The target is a helix-turn-helix domain-containing protein.

Target sequence: MPKTLPRSTNAPATAAAAQRGPLATPAEVAAYLGVPVKTLYQWKYRGIGPSVHKVGRHLRYRWPEVDAWLDAQTSYDLTA

Starting nanobody, numbered sequentially along the chain: QVQLVESGGRLVQTGGSLRLSCAASGDTSRVFLVGWFRQAPGKEREFVAAIQLRIGKTYYADSVAGRFTISRDNAKNTVALQMNSLKPEDTAIYYCAAKSLRLDGGVETYWGQGTQVTVSS

In silico complex, binder last:
């Protein structure tokens, strides 16, 4: 069994995804992933989690990169 | 902790249709992916279909593409697998699986108990 899913379809974006611009705040990404904002900061400090960028003195995420990071977590391991 | 319960498996004739449901309960807020796997007697468990819950992206095994449709049911915390044009080779125990983000950056996987689908010739 391959680690990644064998086929993807381009399903219509959810309403939230369809209304997004390309950039997101840490609060928006935290709400999207269902984690506290401080978890995103901890992930950044540890060098894990979605890619994050500095724009001026603020942190910003790119939605395609957040979704790509989440897609990378879609591998199935068939061991229970 | 997430619990998954499959339902809808039964005996159907070749060419028939069947709809499976997967109900999730517990701490489901970080579940981002739900999928279906199946295991026929004497065979390895194989991927069938999955849906990524944040943007609705769907994935299908080649053997079921065009015949099966995975969707999020309007009933909260359920995912359905619509199976059309069923063949005897679709006979298997169908398992629901879910992936949830852990706060430490890892991913947790949960499995249901399975539901039997039998397609008679």
């Amino acid at each position: 069994m391959p680690k990644t899913l064998p086929r993807s379809t381009n399903a219509p974006a959810t309403a939230a995804a369809a209304q997004r611009g390309p950039l997101a705040t840490p609060a928006e990404v935290a709400a999207y992933l269902g984690v506290p904002v401080k978890t995103l900061y901890q992930w950044k400090y540890r060098g894990i989690g979605p890619s994050v960028h500095k724009v001026g003195r603020h942190l910003r995420y790119r939605w395609p990169e957040v979704d790509a990071w989440l897609d990378a977590q879609t591998s199935y391991d068939l061991t229970a | 902790q997430v619990q998954l319960v499959e339902s809808g498996g039964r005996l159907v004739q070749t060419g028939g249709s069947l709809r499976l449901s997967c109900a999730a309960s517990g701490d489901t807020s970080r579940v981002f992916l739900v999928g279906w796997f199946r295991q026929a007697p004497g065979k390895e468990r194989e991927f069938v279909a999955a849906i990524q819950l944040r943007i609705g992206k769907t994935y299908y095994a080649d053997s079921v593409a065009g015949r099966f449709t995975i969707s999020r049911d309007n009933a909260k915390n359920t995912v359905a697998l619509q199976m059309n044009s069923l063949k005897p080779e679709d006979t298997a125990i169908y398992y629901c699986a879910a992936k949830s983000l852990r706060l430490d950056g890892g991913v947790e996987t949960y499995w249901g108990q399975g539901t039997q689908v039998t397609v008679s010739s």

All structures and binding effects described here are computed, and only experiments could confirm them.

The first trial changes the binder's Thr109 to Asp, at a CDR3 position with no steady target contact. Once this mutation is introduced, the predicted interaction strengthens, and the variant becomes the current lead. Asp109 only brushes the target's Tyr76, so the contacts do little to explain the gain.

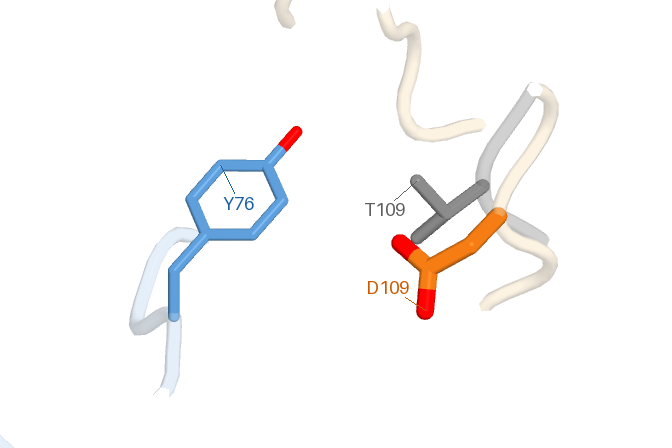
Thr109 to Asp beside Tyr76, with the old side chain gray, the new one orange and target residues blue. The close-ups each come from a single predicted structure, whose polar contacts are dashed; the description keeps to bonds found in a majority of the models.

The second trial changes Leu103 to Tyr in CDR3. The leucine rests against the target's Val35 and Thr39, and its backbone hydrogen-bonds to Trp43. It seems from the prediction that this variant binds far less strongly than the current lead. The backbone bond survives, but the pose shifts and the tyrosine lies against Pro36 instead. A broad ring probably fits poorly where a branched aliphatic side chain sat.

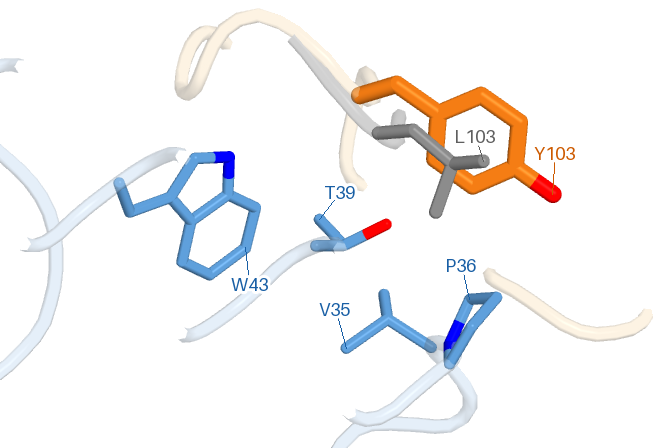
Leu103 to Tyr, with the target's Val35, Pro36, Thr39 and Trp43.

Next comes Arg30 to Trp in CDR1, where the arginine lies along the target's Gly34 and Val35. If this mutation were made, binding would be expected to suffer severely. No reliable pose emerges. Perhaps a flexible arginine can follow this target loop in a way that a rigid indole cannot.

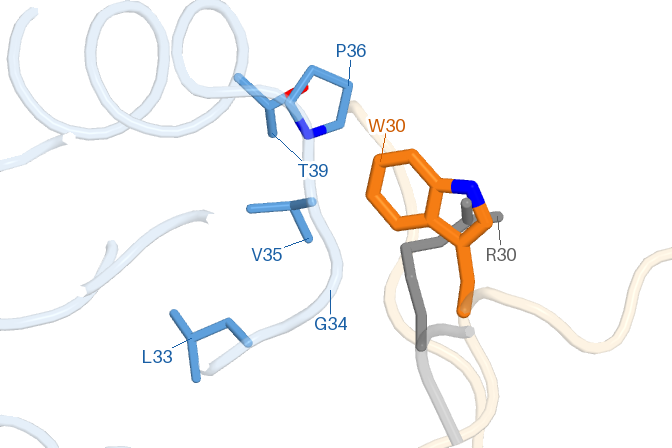
Arg30 to Trp, with the target's Leu33, Gly34, Val35, Pro36 and Thr39.

The fourth trial changes Leu101 to Phe. This CDR3 leucine nestles against the target's Leu33, Trp69 and Leu70. For predicted binding, the mutation is very harmful, and the binder cannot be placed with confidence. Both residues are hydrophobic, so the likely problem is fitting phenylalanine's size and shape into this patch.

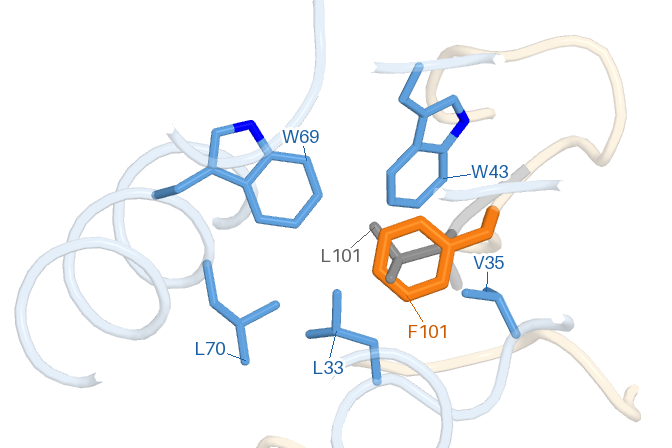
Leu101 to Phe, with the target's Leu33, Val35, Trp43, Trp69 and Leu70.

The fifth trial changes Asp109 to Tyr, replacing the residue that grazes the target's Tyr76. The expected effect on affinity is detrimental, so Asp109 stays. The tyrosine reaches the target's Thr79 and Ala80. The binder's Lys99 gains a hydrogen bond to the Gln73 backbone but loses its packing with Thr74 and Tyr76, while the binder's Leu103 leaves Thr39. The new contacts apparently do not repay those losses.

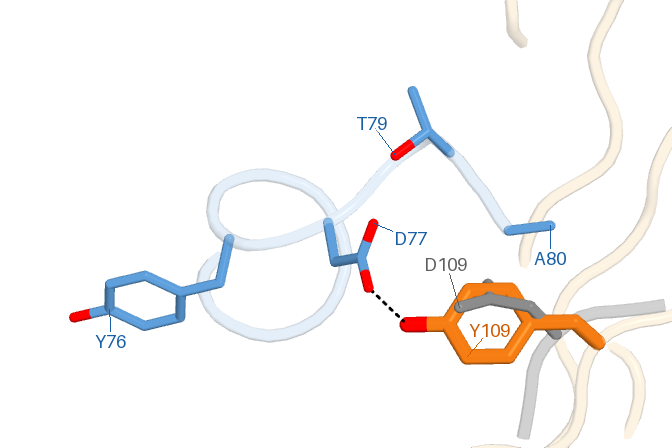
Asp109 to Tyr, with the target's Tyr76, Asp77, Thr79 and Ala80.

The sixth trial pairs Gly56 to Asp in CDR2 with Lys99 to Ile in CDR3. Gly56 has no steady contact, whereas Lys99 leans on the target's Thr74 and Tyr76 and hydrogen-bonds to the Ser75 backbone. The predicted call is enhanced binding, and both mutations enter the current lead. Neither new residue touches the target steadily, and the binder's Leu33 loses contact with Tyr76. The contacts leave the gain unexplained, and this trial cannot divide the credit.

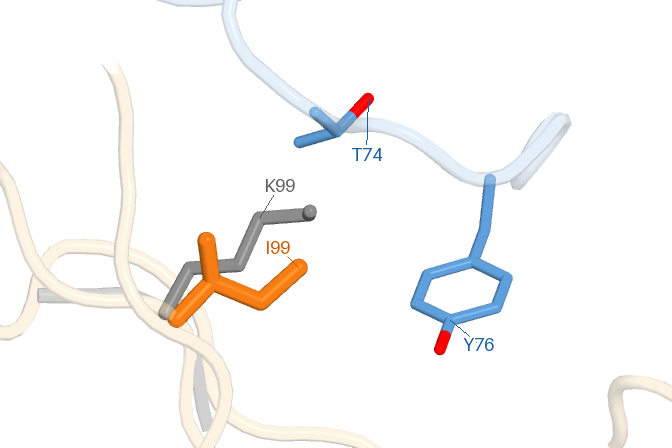
Lys99 to Ile near the target's Thr74 and Tyr76, with the old binder laid onto the new pose.

The seventh trial combines Ser29 to Gly in CDR1 with Gly105 to Phe in CDR3. Ser29 skims the target's Leu33 and Gly34, and Gly105 skims Trp43, Arg46 and Ile48. Once both are introduced, the modelled interaction weakens. Gly29 keeps the same faint contacts and Phe105 settles against Ile48, but the binder's framework Phe37 loses the target's Leu78. Either mutation could be responsible.

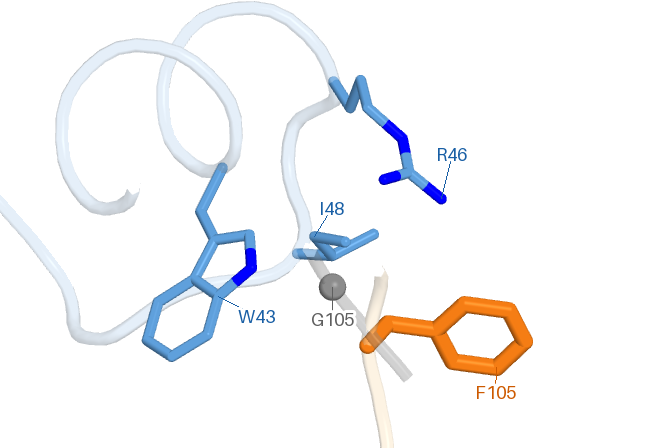
Gly105 to Phe, with the target's Trp43, Arg46 and Ile48.

The eighth trial makes Phe32 to Tyr in CDR1 and Tyr59 to Gln in CDR2. Phe32 sits against the target's Leu70, Gln73 and Thr74, while Tyr59 has only slight contact with Asp71. This variant appears, by computation, to bind much less strongly than the current lead. In a shifted pose, Tyr32 of the binder keeps Leu70 and hydrogen-bonds to Thr74, including its backbone, but no longer packs with Gln73. Gln59 merely grazes the target's Arg7. New hydrogen bonds may not make up for disturbed packing, although neither mutation is tested alone.

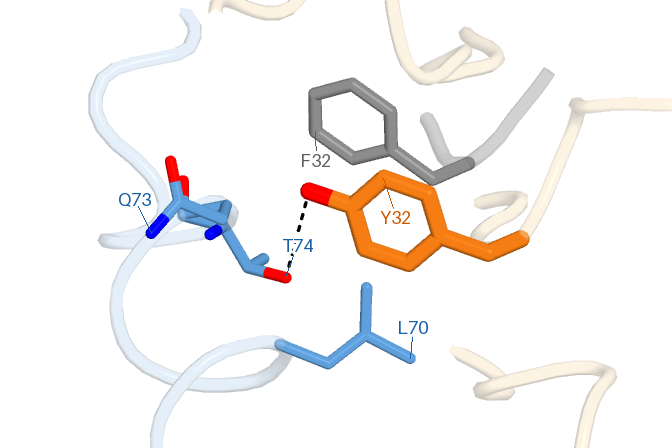
Phe32 to Tyr, with the target's Leu70, Gln73 and Thr74.

The ninth trial makes two reversions, Asp56 to Gly and Asp109 to Thr. Neither aspartate has a steady target contact in the current lead. If both were reverted, predicted binding would probably be about the same, so the lead is kept. The pose shifts, Gly56 still makes no steady contact, and Thr109 brushes the target's Asp77. The two charges seem dispensable in this background, which hints that position 99 mattered in the sixth trial.

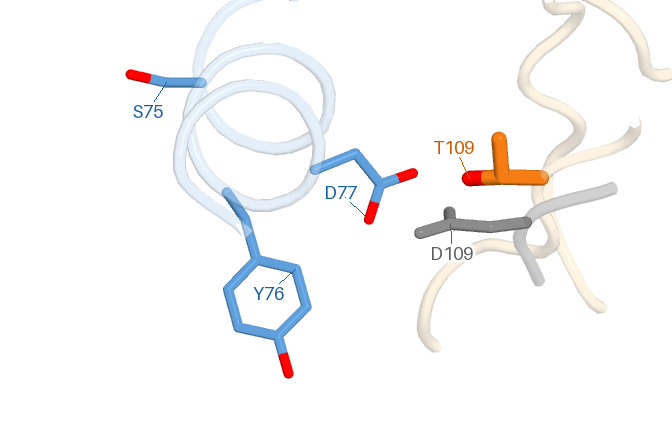
Asp109 to Thr, with the target's Ser75, Tyr76 and Asp77.

The tenth trial changes Ile55 to Val and Tyr59 to Met, both in CDR2. The old residues lightly touch the target's Tyr32 and Asp71, respectively. For predicted binding, the pair is inconsequential, and it is not adopted. Val55 grazes the target's Tyr32 and Asp67, Met59 meets Thr9, and the binder's Phe37 loses Leu78. These positions may be peripheral enough to tolerate other hydrophobic residues.

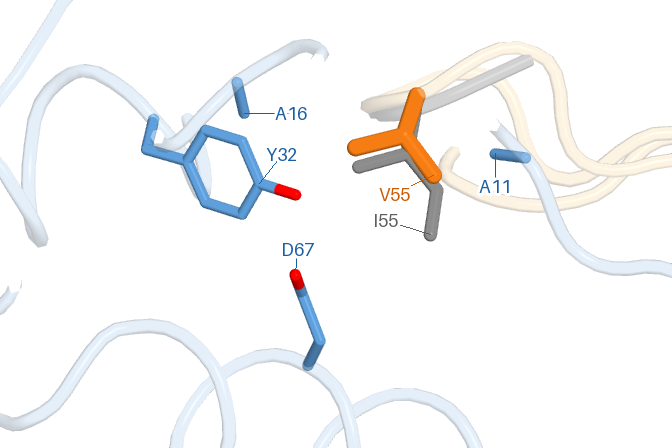
Ile55 to Val near the target's Tyr32 and Asp67, with the old binder laid onto the new pose.

The eleventh trial changes Gly105 to Ser, again beside the target's Trp43, Arg46 and Ile48. The computed effect on affinity is detrimental. Ser105 brushes only Arg46 and Ile48. The binder's Tyr59, Ile99 and Leu101 gain packing with the target's Leu78, Tyr76 and Gln73, respectively, but its Phe32 loses Thr74 and its Phe37 loses Leu78. Since both variants with a side chain at 105 fare worse, the loop may depend on glycine's backbone freedom.

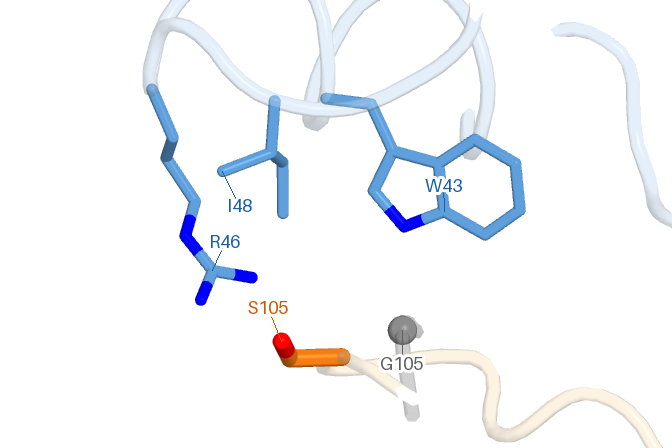
Gly105 to Ser, with the target's Trp43, Arg46 and Ile48.

The twelfth trial couples Arg54 to Ile in CDR2 with Leu101 to Val. Arg54 hydrogen-bonds to the backbone of the target's Tyr32 and Leu33 and packs against both, as well as Leu70. Leu101 contacts the target's Leu33, Trp69 and Leu70. The prediction calls for sharply reduced binding, with no dependable pose. Isoleucine's side chain cannot donate hydrogen bonds, and valine may be too short for the hydrophobic patch, but their effects cannot be separated.

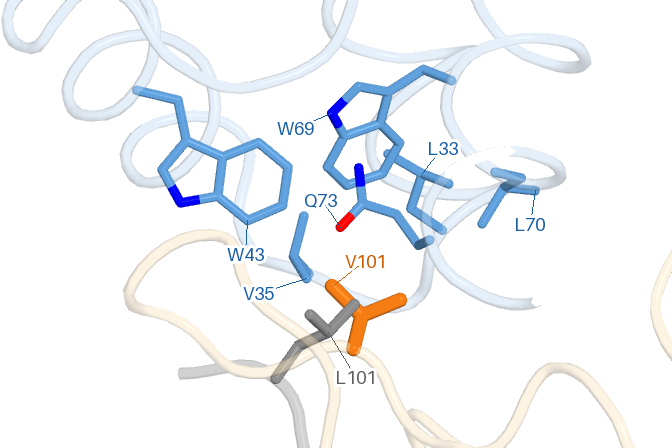
Leu101 to Val, with the target's Leu33, Val35, Trp43, Trp69, Leu70 and Gln73.

The thirteenth trial makes Ser29 to Lys and Ile99 to Pro. Ser29 skims the target's Leu33 and Gly34, and Ile99 has no steady partner. Once these mutations are introduced, the predicted interaction strengthens, and both join the current lead. Lys29 keeps the same light contacts, while Pro99 rests on the target's Tyr76. As the pose shifts, the binder's Leu33, Tyr59 and Leu101 gain the target's Tyr76, Leu78 and Gln73, respectively, though its Phe37 loses Leu78. Proline may stiffen CDR3 while offering a nonpolar face to the tyrosine ring, but Lys29 could also contribute.

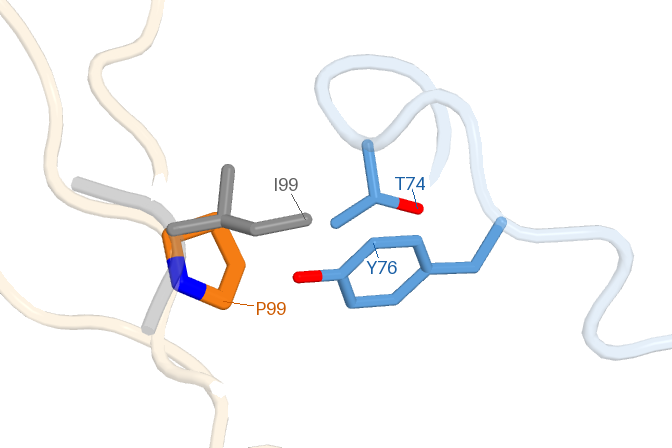
Ile99 to Pro, with the target's Thr74 and Tyr76.

The fourteenth trial changes Thr58 to Ile in CDR2, where the threonine just reaches the target's Thr4. The variant seems, in the model, to bind about as strongly as the current lead, which stays. Ile58 lies against the target's Ala11, a small contact near the amino terminus that probably adds little.

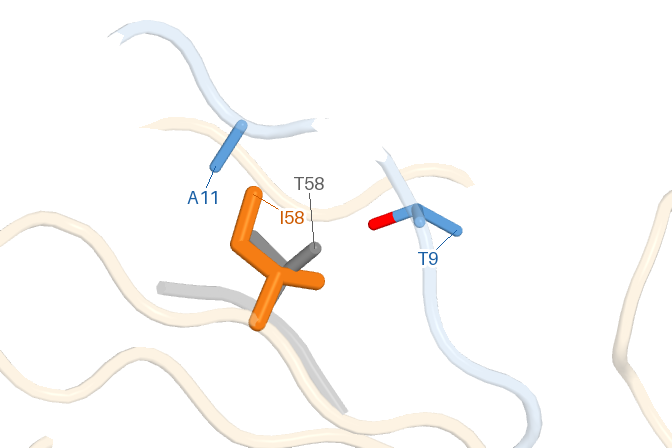
Thr58 to Ile near the target's Thr9 and Ala11, with the old binder laid onto the new pose.

The fifteenth trial changes Arg54 to Tyr. The arginine hydrogen-bonds to the backbone of the target's Tyr32 and Leu33 and lies against Tyr32 and Leu70. If this mutation were made, binding would be expected to be badly compromised. Tyr54 retains the packing in a shifted pose but loses the hydrogen bonds. This suggests that arginine's donors matter, probably by engaging carbonyls at the end of a target helix, and it fits the result of the twelfth trial.

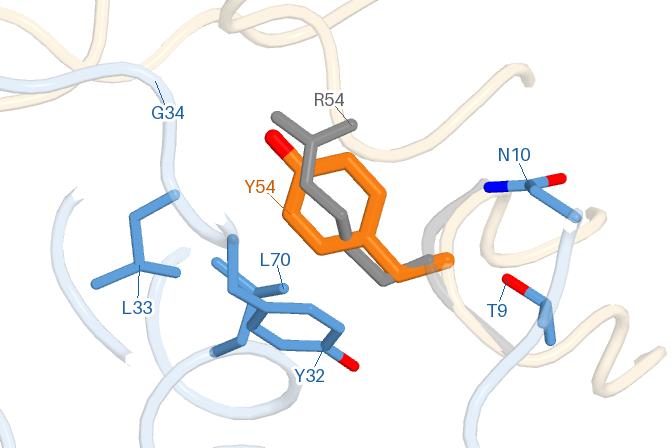
Arg54 to Tyr, with the target's Tyr32, Leu33, Gly34 and Leu70.

The sixteenth trial combines Phe32 to Arg with Lys57 to Val. Phe32 contacts the target's Leu70, Gln73 and Thr74, while Lys57, in CDR2, has no steady partner. For predicted binding, the pair is very harmful, and no trustworthy pose is found. Putting a charge against Leu70 is a plausible cause, though Val57 cannot be excluded.

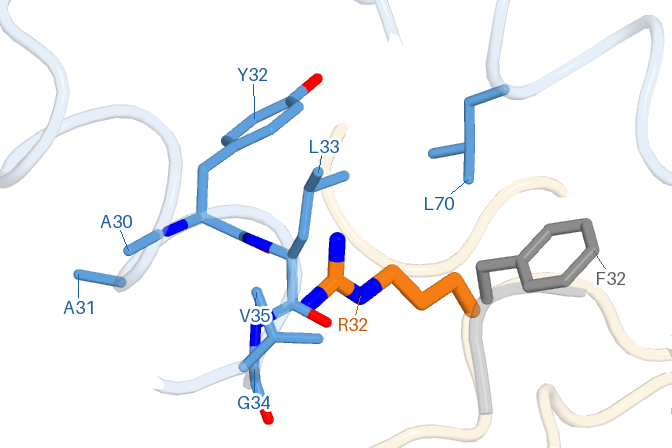
Phe32 to Arg near the target's Tyr32, Leu33 and Leu70, with the variant laid onto the earlier design's pose.

The best design overall comes from the thirteenth trial and carries Ser29 to Lys, Gly56 to Asp, Lys99 to Pro and Thr109 to Asp. It is predicted to bind far better than the start, with a confidently modelled interface.

Final sequence: QVQLVESGGRLVQTGGSLRLSCAASGDTKRVFLVGWFRQAPGKEREFVAAIQLRIDKTYYADSVAGRFTISRDNAKNTVALQMNSLKPEDTAIYYCAAPSLRLDGGVEDYWGQGTQVTVSS

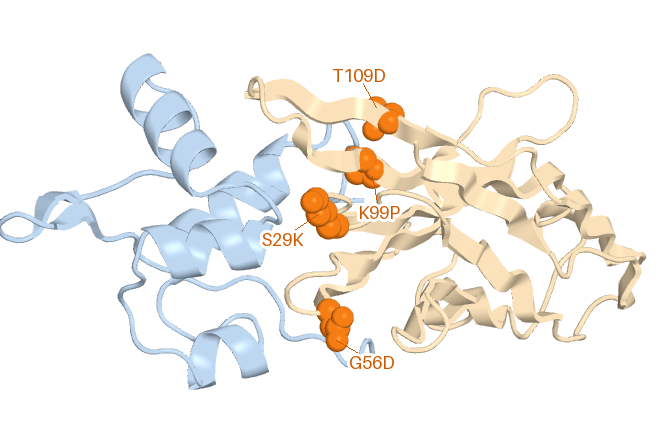
The whole final complex, with the target pale blue, the binder pale orange and side chains that differ from the start as orange spheres.

For this target, the predictions favor close-fitting hydrophobic residues at the center. The binder's Leu101 covers the target's Leu33, Trp69, Leu70 and Gln73, its Phe32 meets Leu70, Gln73 and Thr74, and its Leu103 lies on Val35 and Pro36. Around them, the binder's Arg54 and Arg30 hydrogen-bond to the target backbone from Tyr32 to Gly34, while the backbones of its Leu103 and Asp104 bond to Trp43 and Arg46. The target's Tyr76 receives nonpolar packing from the binder's Leu33, Phe37 and Pro99, plus a hydrogen bond from Asp109 in the final model.

The predictions favor keeping glycine at binder position 105 and leave some freedom at 55, 56, 58 and 59. They disfavor the aromatic replacements tried at 30, 54, 101, 103 and 109, as well as both combinations that replace Phe32. Extra contacts at the rim are not expected to help if they disturb the central packing or the backbone hydrogen bonds.